User: A lone glutamate stands out in an otherwise uncharged site on my target, an anti-sigma factor antagonist from Acidobacteriota.

Target: MKITKRDHEGITILYPEGKITLGDGDQELGEAVRTVLEAGSRRIILNLSKVSYLDSSGVGELVGCYTSIKNKGGELRICGMNSRIFNLITMTSLHSVFDVKETEEESLAGF

Starting nanobody: EVQLVESGGGVVQPGGSLRLSCVASRISIRHRLFAWYRQTPGNQRDWLATITSRGYTLYADSVKGRFTVSRDNAKNTVYLQMNSLRPEDTALYYCRDLLELYWGQGTLVTVSS

The two are predicted to dock like this:
Amino acid sequence: MKITKRDHEGITILYPEGKITLGDGDQELGEAVRTVLEAGSRRIILNLSKVSYLDSSGVGELVGCYTSIKNKGGELRICGMNSRIFNLITMTSLHSVFDVKETEEESLAGF
Amino acid sequence: EVQLVESGGGVVQPGGSLRLSCVASRISIRHRLFAWYRQTPGNQRDWLATITSRGYTLYADSVKGRFTVSRDNAKNTVYLQMNSLRPEDTALYYCRDLLELYWGQGTLVTVSS
């Protein structure tokens, strides 16, 4: 799995690409978030527009990223979910916890 | 077939504590996410807490600080420790394997003086 990063006015935007599954992308996402937190980033956007699929490990890693960011006093916004991923977040009740936006522009607004 | 069996419910006075258990069979919980929900008559099930396979936890604001979710993979069991119980916590409590959509049968908790 490839993850690219942009910095936009103090906001870190991560762009994972592919699948986030057990043994395939889940650890890479967690490490990318840990790395930007260690570098001092506290406003983080995960843009999932190029993520095609999550399994249970992928969902668990999103929760882990959220808790790691919040424990360091940061904020996480998530955008770009396809309909399958959005439905998964809704049926796991995580939509009540995650700050989900439709677009990256919306995630940047007021961040 | 996967089965989830909740237990530990009962009648308790306000301010009391209960520990609920959710025992899974025919699967290992090791790589699975679990959550606790509760339901009162005529209402939809309310999400309370989630625990990931790596032990990360999330809580609804209504129970944060009073309830603790945990897991013991060796016993194939997920727990909900409920402290400082209030009458509004009276409900049928369910555990759920979040991604396979399996529900338990529920265990009743009644908080009354």

What happens with p.Leu33Ile/p.Thr52Val? The nanobody's Leu33 rests on the target's Ser56, Val59 and Gly60, and its Thr52 on Gly60 and Val63.

Advisor: All structures and binding changes here are computed, not measured. Numbering runs sequentially along each chain, and each round's swaps modify the template, the best nanobody so far.

This pair is predicted to bind far more weakly, with no reliable pose. Target Gly60 lacks a side chain, so these CDR1 and CDR2 residues lie near the helix backbone, where shape may matter greatly.

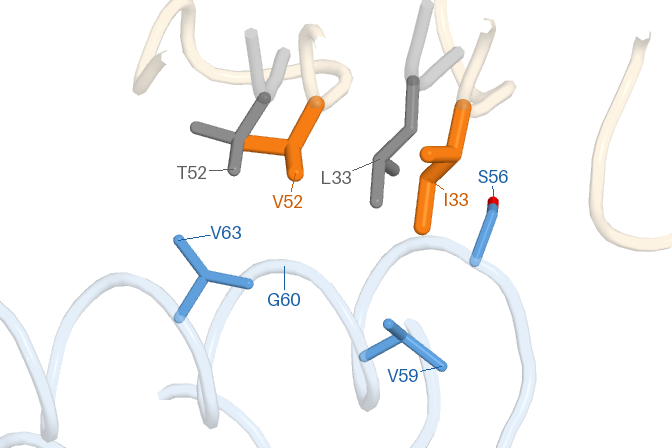
The p.Leu33Ile/p.Thr52Val swaps by target Ser56, Val59, Gly60 and Val63, with old side chains gray, new ones orange and target residues blue. Dashes in these pictures mark polar contacts in a single prediction; the description keeps to bonds found in a majority of the models.

User: And p.Leu99Val/p.Glu100Asp in CDR3? Leu99 touches target Ser56 and Leu88, while Glu100 has no lasting partner.

Advisor: It is predicted to bind more tightly and becomes the template. Val99 keeps only Ser56, and Asp100 stays unpaired. However, the nanobody's Leu98 gains a backbone hydrogen bond to target Ser56, and framework Tyr37 now leans on target Ser93. Shorter side chains may let the loop settle better.

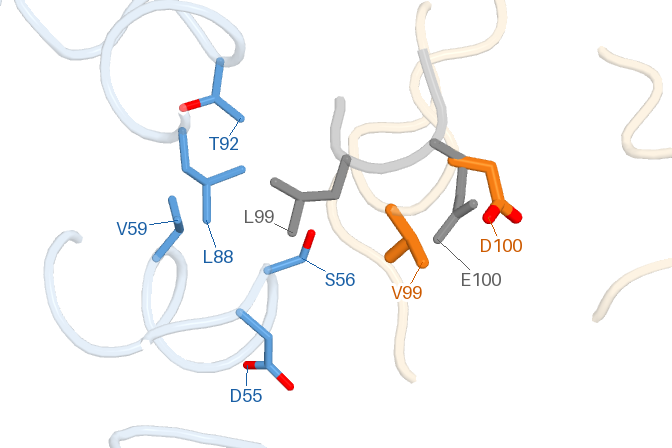
The p.Leu99Val/p.Glu100Asp swaps near target Ser56, Val59 and Leu88.

User: What about p.Leu33Met/p.Val99Leu? Both old residues touch target Ser56, and Leu33 also covers Val59 and Gly60.

Advisor: That is predicted to bind more weakly. Met33 retains only Val59, and Leu99 grazes Ser56. Losing the nanobody's Leu98 backbone bond may contribute, despite a new salt bridge from its Arg54 to target Asp26.

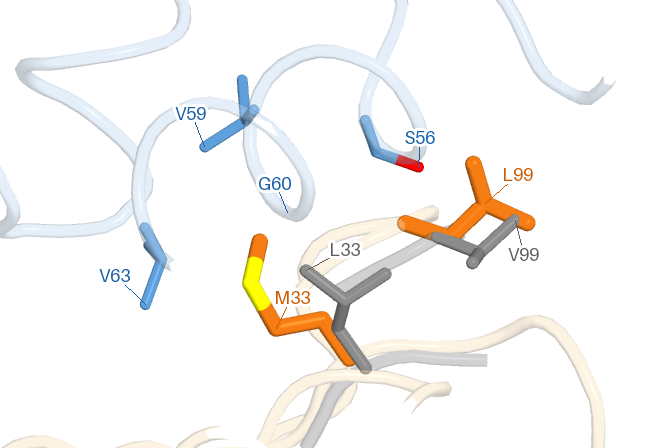
The p.Leu33Met/p.Val99Leu swaps beside target Ser56, Val59 and Gly60.

User: How does p.Leu58Phe/p.Leu98Phe fare? In CDR2, Leu58 meets target Val63, Tyr66 and Val97; Leu98 lies against target Thr92, besides bonding to Ser56.

Advisor: The variant is predicted to bind much more weakly and finds no convincing placement. Either ring could be too bulky for a space that accommodates leucine.

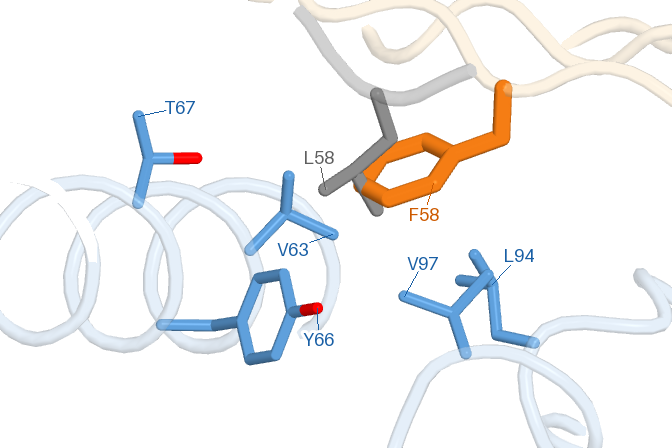
The p.Leu58Phe swap among target Val63, Tyr66 and Val97.

User: Take p.Leu33Ile/p.Val99Leu, again replacing the leucine on target Ser56, Val59 and Gly60 and the valine on Ser56.

Advisor: It is predicted to bind far more weakly. Ile33 loses Ser56, Leu99 touches it, and the nanobody's Leu98 backbone bond disappears. The corresponding Met33 variant suffers less, suggesting that isoleucine's branch close to the backbone fits poorly here.

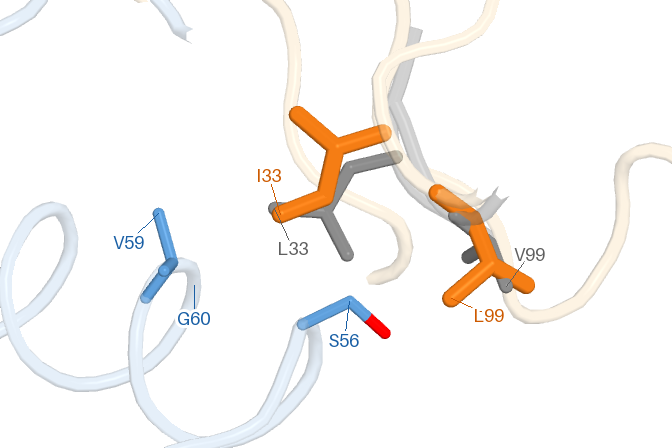
The p.Leu33Ile/p.Val99Leu swaps facing target Ser56, Val59 and Gly60.

User: And p.Tyr56Arg/p.Leu98Gly? The nanobody's Tyr56 covers target Gly64, and Leu98 contacts Thr92 and Ser56.

Advisor: With no trustworthy pose, this one is predicted to bind much more weakly. A flat ring probably suits the exposed backbone at Gly64, and glycine at 98 would leave Thr92 uncovered.

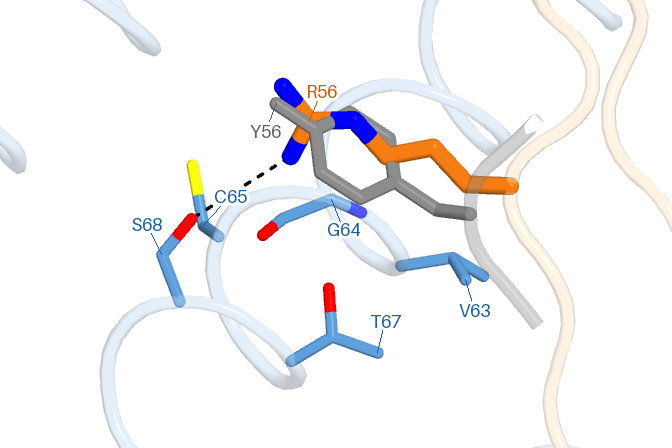
The p.Tyr56Arg swap near target Val63, Gly64 and Thr67.

User: What of p.Arg54Lys/p.Leu98Glu? Arg54 in CDR2 pairs with the site's glutamate, Glu61, while Leu98 holds target Thr92 and Ser56.

Advisor: The pair is predicted to bind more tightly and is carried forward. Lys54 preserves the salt bridge, and Glu98 still rests on Thr92, presumably through its carbon stem. Position 98's backbone bond and the nanobody's Leu33 contact with Ser56 both vanish, so the contacts don't explain the gain.

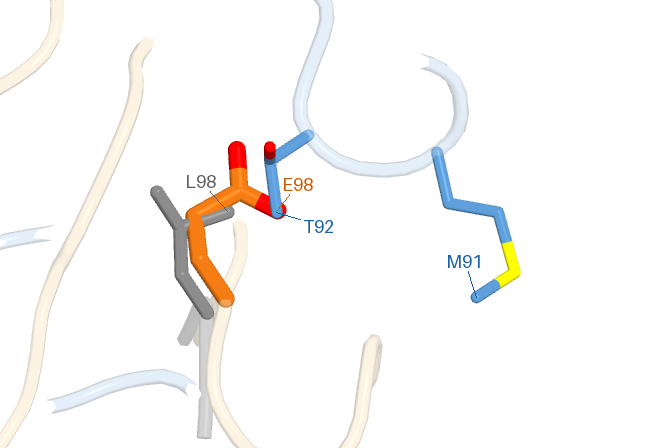
The p.Leu98Glu swap beside target Met91 and Thr92.

User: Then p.Thr52Gly/p.Glu98Asp, where Thr52 sits on target Gly60 and Val63, and Glu98 on Thr92?

Advisor: That is predicted to bind far more weakly, and its position is uncertain. Both swaps shorten side chains, possibly leaving gaps against the target.

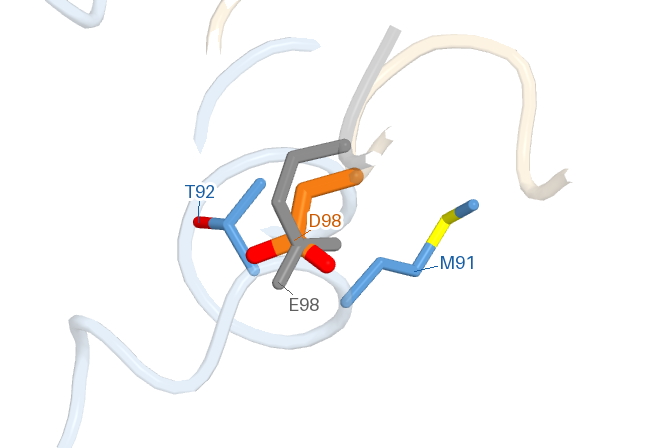
The p.Glu98Asp swap by target Met91 and Thr92.

User: How about p.Thr50Val/p.Leu101Ile? Thr50 in CDR2 just brushes target Leu94, and Leu101 in CDR3 leans on Met91.

Advisor: The variant is predicted to bind much more weakly, though both contacts persist. The nanobody's Tyr37 loses its packing against target Ser93, but its His31 gains target Leu22 and a backbone bond to Ser56, and its Leu33 regains Ser56. These changes offer no clear explanation.

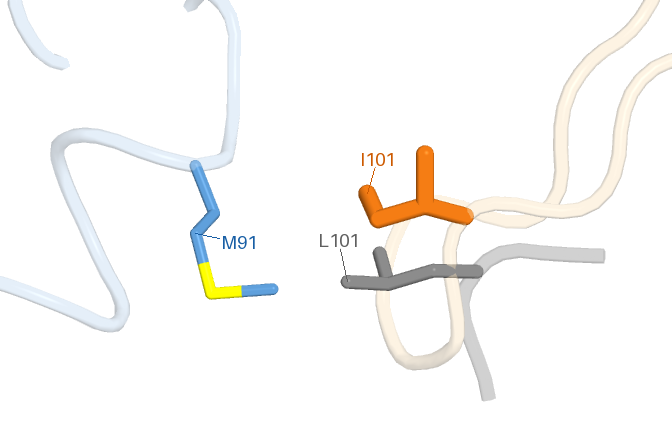
The p.Leu101Ile swap against target Met91.

User: And p.Leu58Lys/p.Leu101Glu? Leu58 nestles among target Val63, Tyr66 and Val97, with Leu101 on Met91.

Advisor: No dependable pose emerges, and it is predicted to bind far more weakly. Both swaps put charges against greasy surfaces, where shedding water is probably costly.

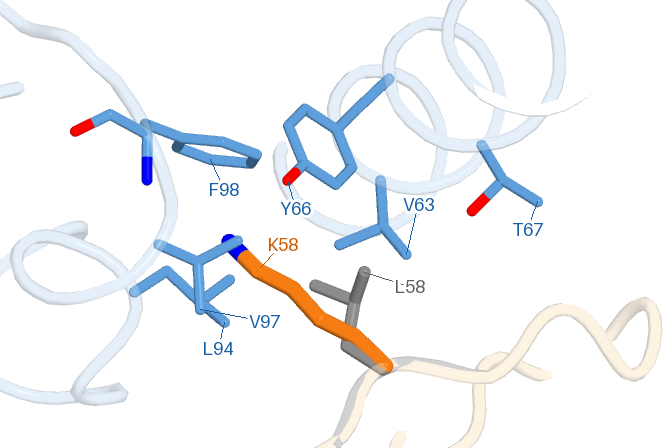
The p.Leu58Lys swap, laid onto the template's pose, near target Val63, Tyr66 and Val97.

User: What happens with p.Lys54Glu/p.Leu101Ile, given that Lys54 bridges to target Glu61 and Leu101 touches Met91?

Advisor: This is predicted to bind much more weakly, without a credible arrangement. Glu54 would likely repel Glu61, although Ile101 also appears in an earlier losing pair and may share the blame.

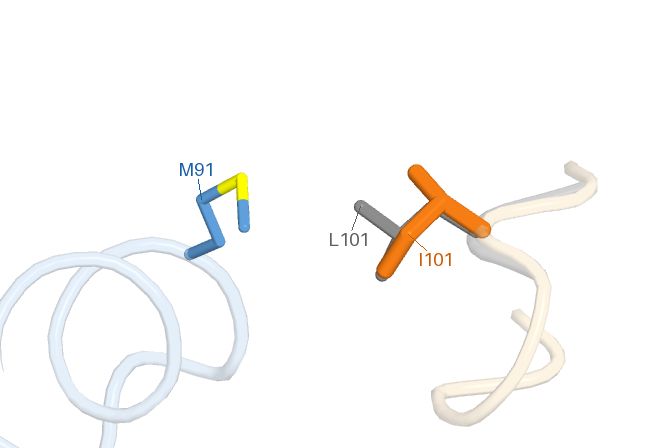
The p.Leu101Ile swap, laid onto the template's pose, by target Met91.

User: Consider p.Thr50Asp/p.Thr52Val. Thr50 skims target Leu94, and Thr52 meets Gly60 and Val63.

Advisor: The nanobody is predicted to bind far more weakly and cannot be placed with confidence. Asp50 would bring a charge near a hydrophobic residue, while Val52 keeps threonine's shape but lacks its possibly useful hydroxyl.

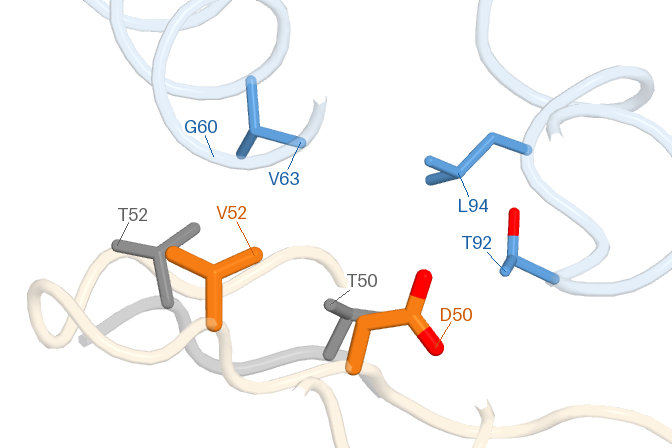
The p.Thr50Asp/p.Thr52Val swaps near target Gly60, Val63 and Leu94.

User: And p.Thr52Leu/p.Thr57Ser? Thr52 lies on target Gly60 and Val63, while Thr57, also in CDR2, hardly reaches Thr67.

Advisor: It is predicted to bind much more weakly, with the pose unresolved. Leucine may crowd the helix, though serine's part cannot be separated out.

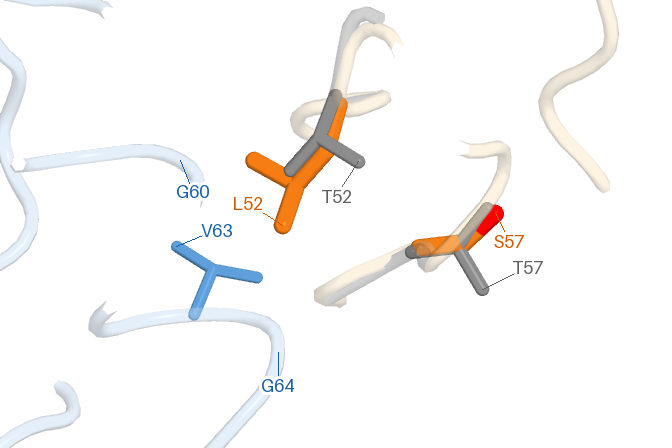
The p.Thr52Leu/p.Thr57Ser swaps, laid onto the template's pose, by target Gly60, Val63 and Gly64.

User: What about p.Thr52Glu/p.Arg96His? Thr52 contacts target Gly60 and Val63, and Arg96 in CDR3 hydrogen-bonds to the backbone of target Met91.

Advisor: That combination is predicted to bind far more weakly. Glu52 keeps both contacts, but His96 finds no steady partner. Histidine probably lacks arginine's reach, and an acid near target Glu61 may add a penalty.

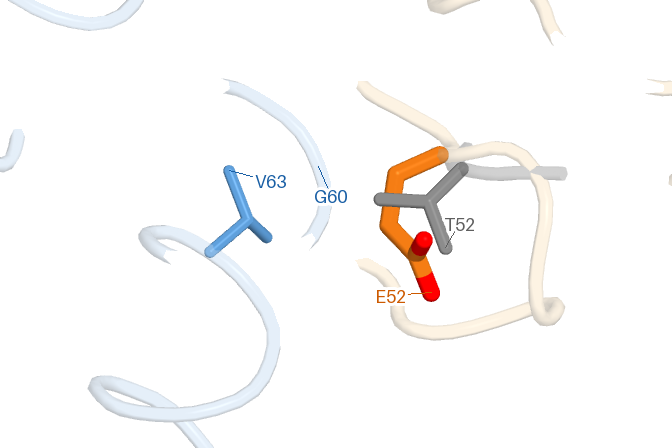
The p.Thr52Glu swap against target Gly60 and Val63.

User: How does p.Phe34Met/p.Val99His do? Phe34 in CDR1 has no regular target contact, and Val99 by now only grazes target Ser56.

Advisor: This variant is predicted to bind more tightly and takes over as the template. His99 hydrogen-bonds to Ser56, and the nanobody's His31 settles onto target Leu22. A polar ring plausibly suits serine, though Met34, still without a partner, could help indirectly.

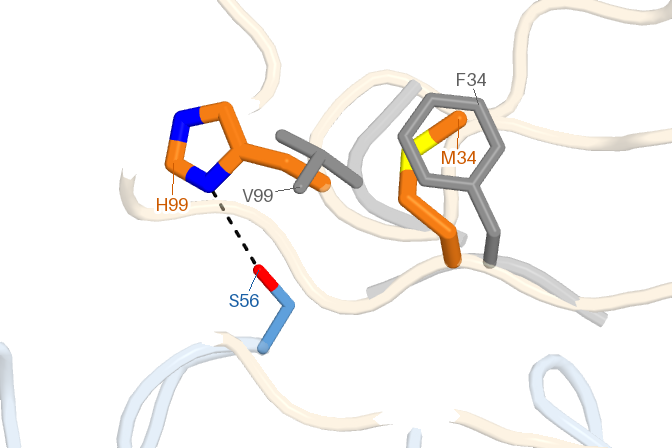
The p.Phe34Met/p.Val99His swaps with target Ser56.

User: And p.Glu98Leu/p.His99Ile, replacing the glutamate on target Thr92 and the histidine bonded to Ser56?

Advisor: It is predicted to bind much more weakly. Leu98 keeps Thr92 and restores the backbone bond to Ser56, which Ile99 merely touches. The nanobody's Leu33 gains target Gly60, but its His31 loses target Leu22 and its Trp47 loses Leu94. The missing histidine bond may be part of the cost.

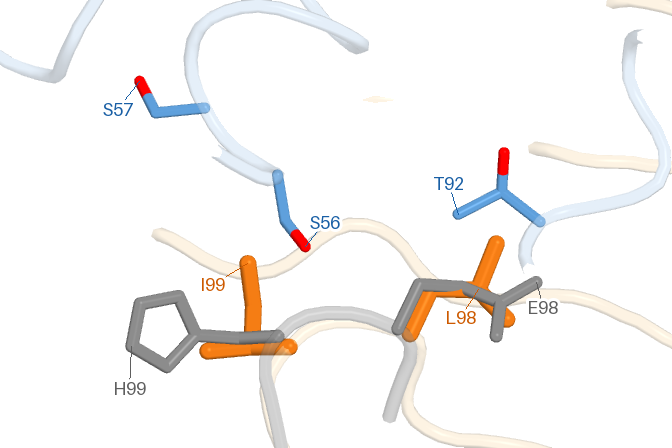
The p.Glu98Leu/p.His99Ile swaps near target Ser56, Ser57 and Thr92.

User: What of p.Tyr56Gln/p.Glu98Ser? Tyr56 lies over target Gly64, and Glu98 against Thr92.

Advisor: The pair is predicted to bind far more weakly and yields no reliable pose. Glutamine lacks the broad ring, and serine may be too short to cover Thr92.

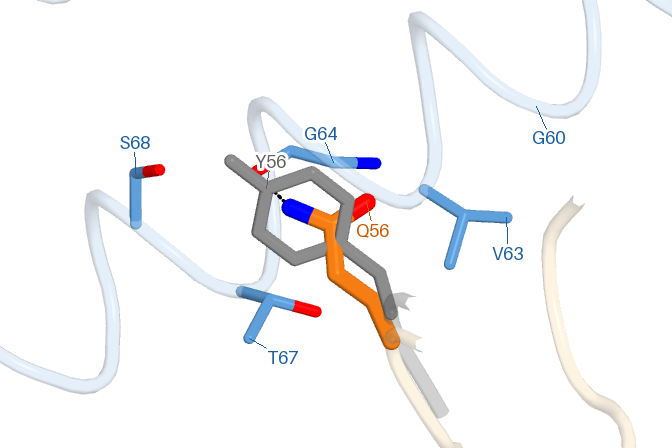
The p.Tyr56Gln swap by target Val63, Gly64 and Thr67.

User: Which design comes out best, and what does this target want?

Advisor: The best carries p.Phe34Met/p.Arg54Lys/p.Leu98Glu/p.Leu99His/p.Glu100Asp. It has a confidently modelled interface and is predicted to bind far more tightly than the start.

Final nanobody: EVQLVESGGGVVQPGGSLRLSCVASRISIRHRLMAWYRQTPGNQRDWLATITSKGYTLYADSVKGRFTVSRDNAKNTVYLQMNSLRPEDTALYYCRDEHDLYWGQGTLVTVSS

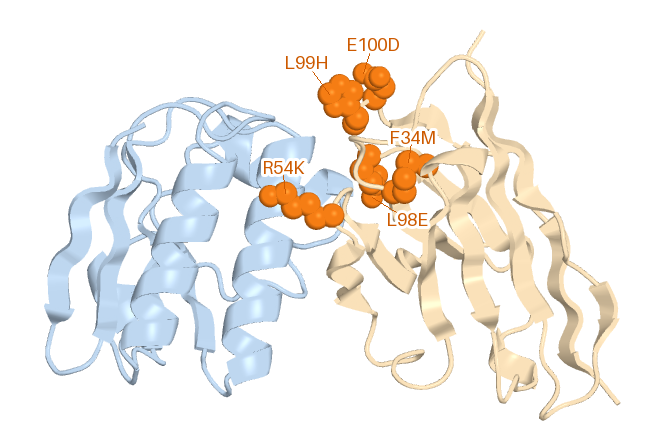
The final complex, with the target pale blue, the nanobody pale orange and side chains differing from the start as orange spheres.

Because swaps come in pairs, individual preferences remain inferences. Along the target's glycine-bearing helix, the predictions favor a close fit: the nanobody's Leu33 on Val59, small Thr52 on Gly60 and Val63, aromatic Tyr56 over Gly64, and Leu58 among Val63, Tyr66 and Val97. A positive side chain at nanobody position 54 complements target Glu61.

Framework Tyr37 and Trp47 hold the target loop around Ser93, and the nanobody's His31 covers target Leu22. In CDR3, the predictions favor long-reaching Arg96 and hydrophobic Leu101 at target Met91, Glu98 on Thr92, and hydrogen-bonding His99 at Ser56.

On the nanobody, they argue against replacing Thr52 or Tyr56, isoleucine at 33 or 101, an acid at 54, rings or charges at 58, and very short or aromatic side chains at 98.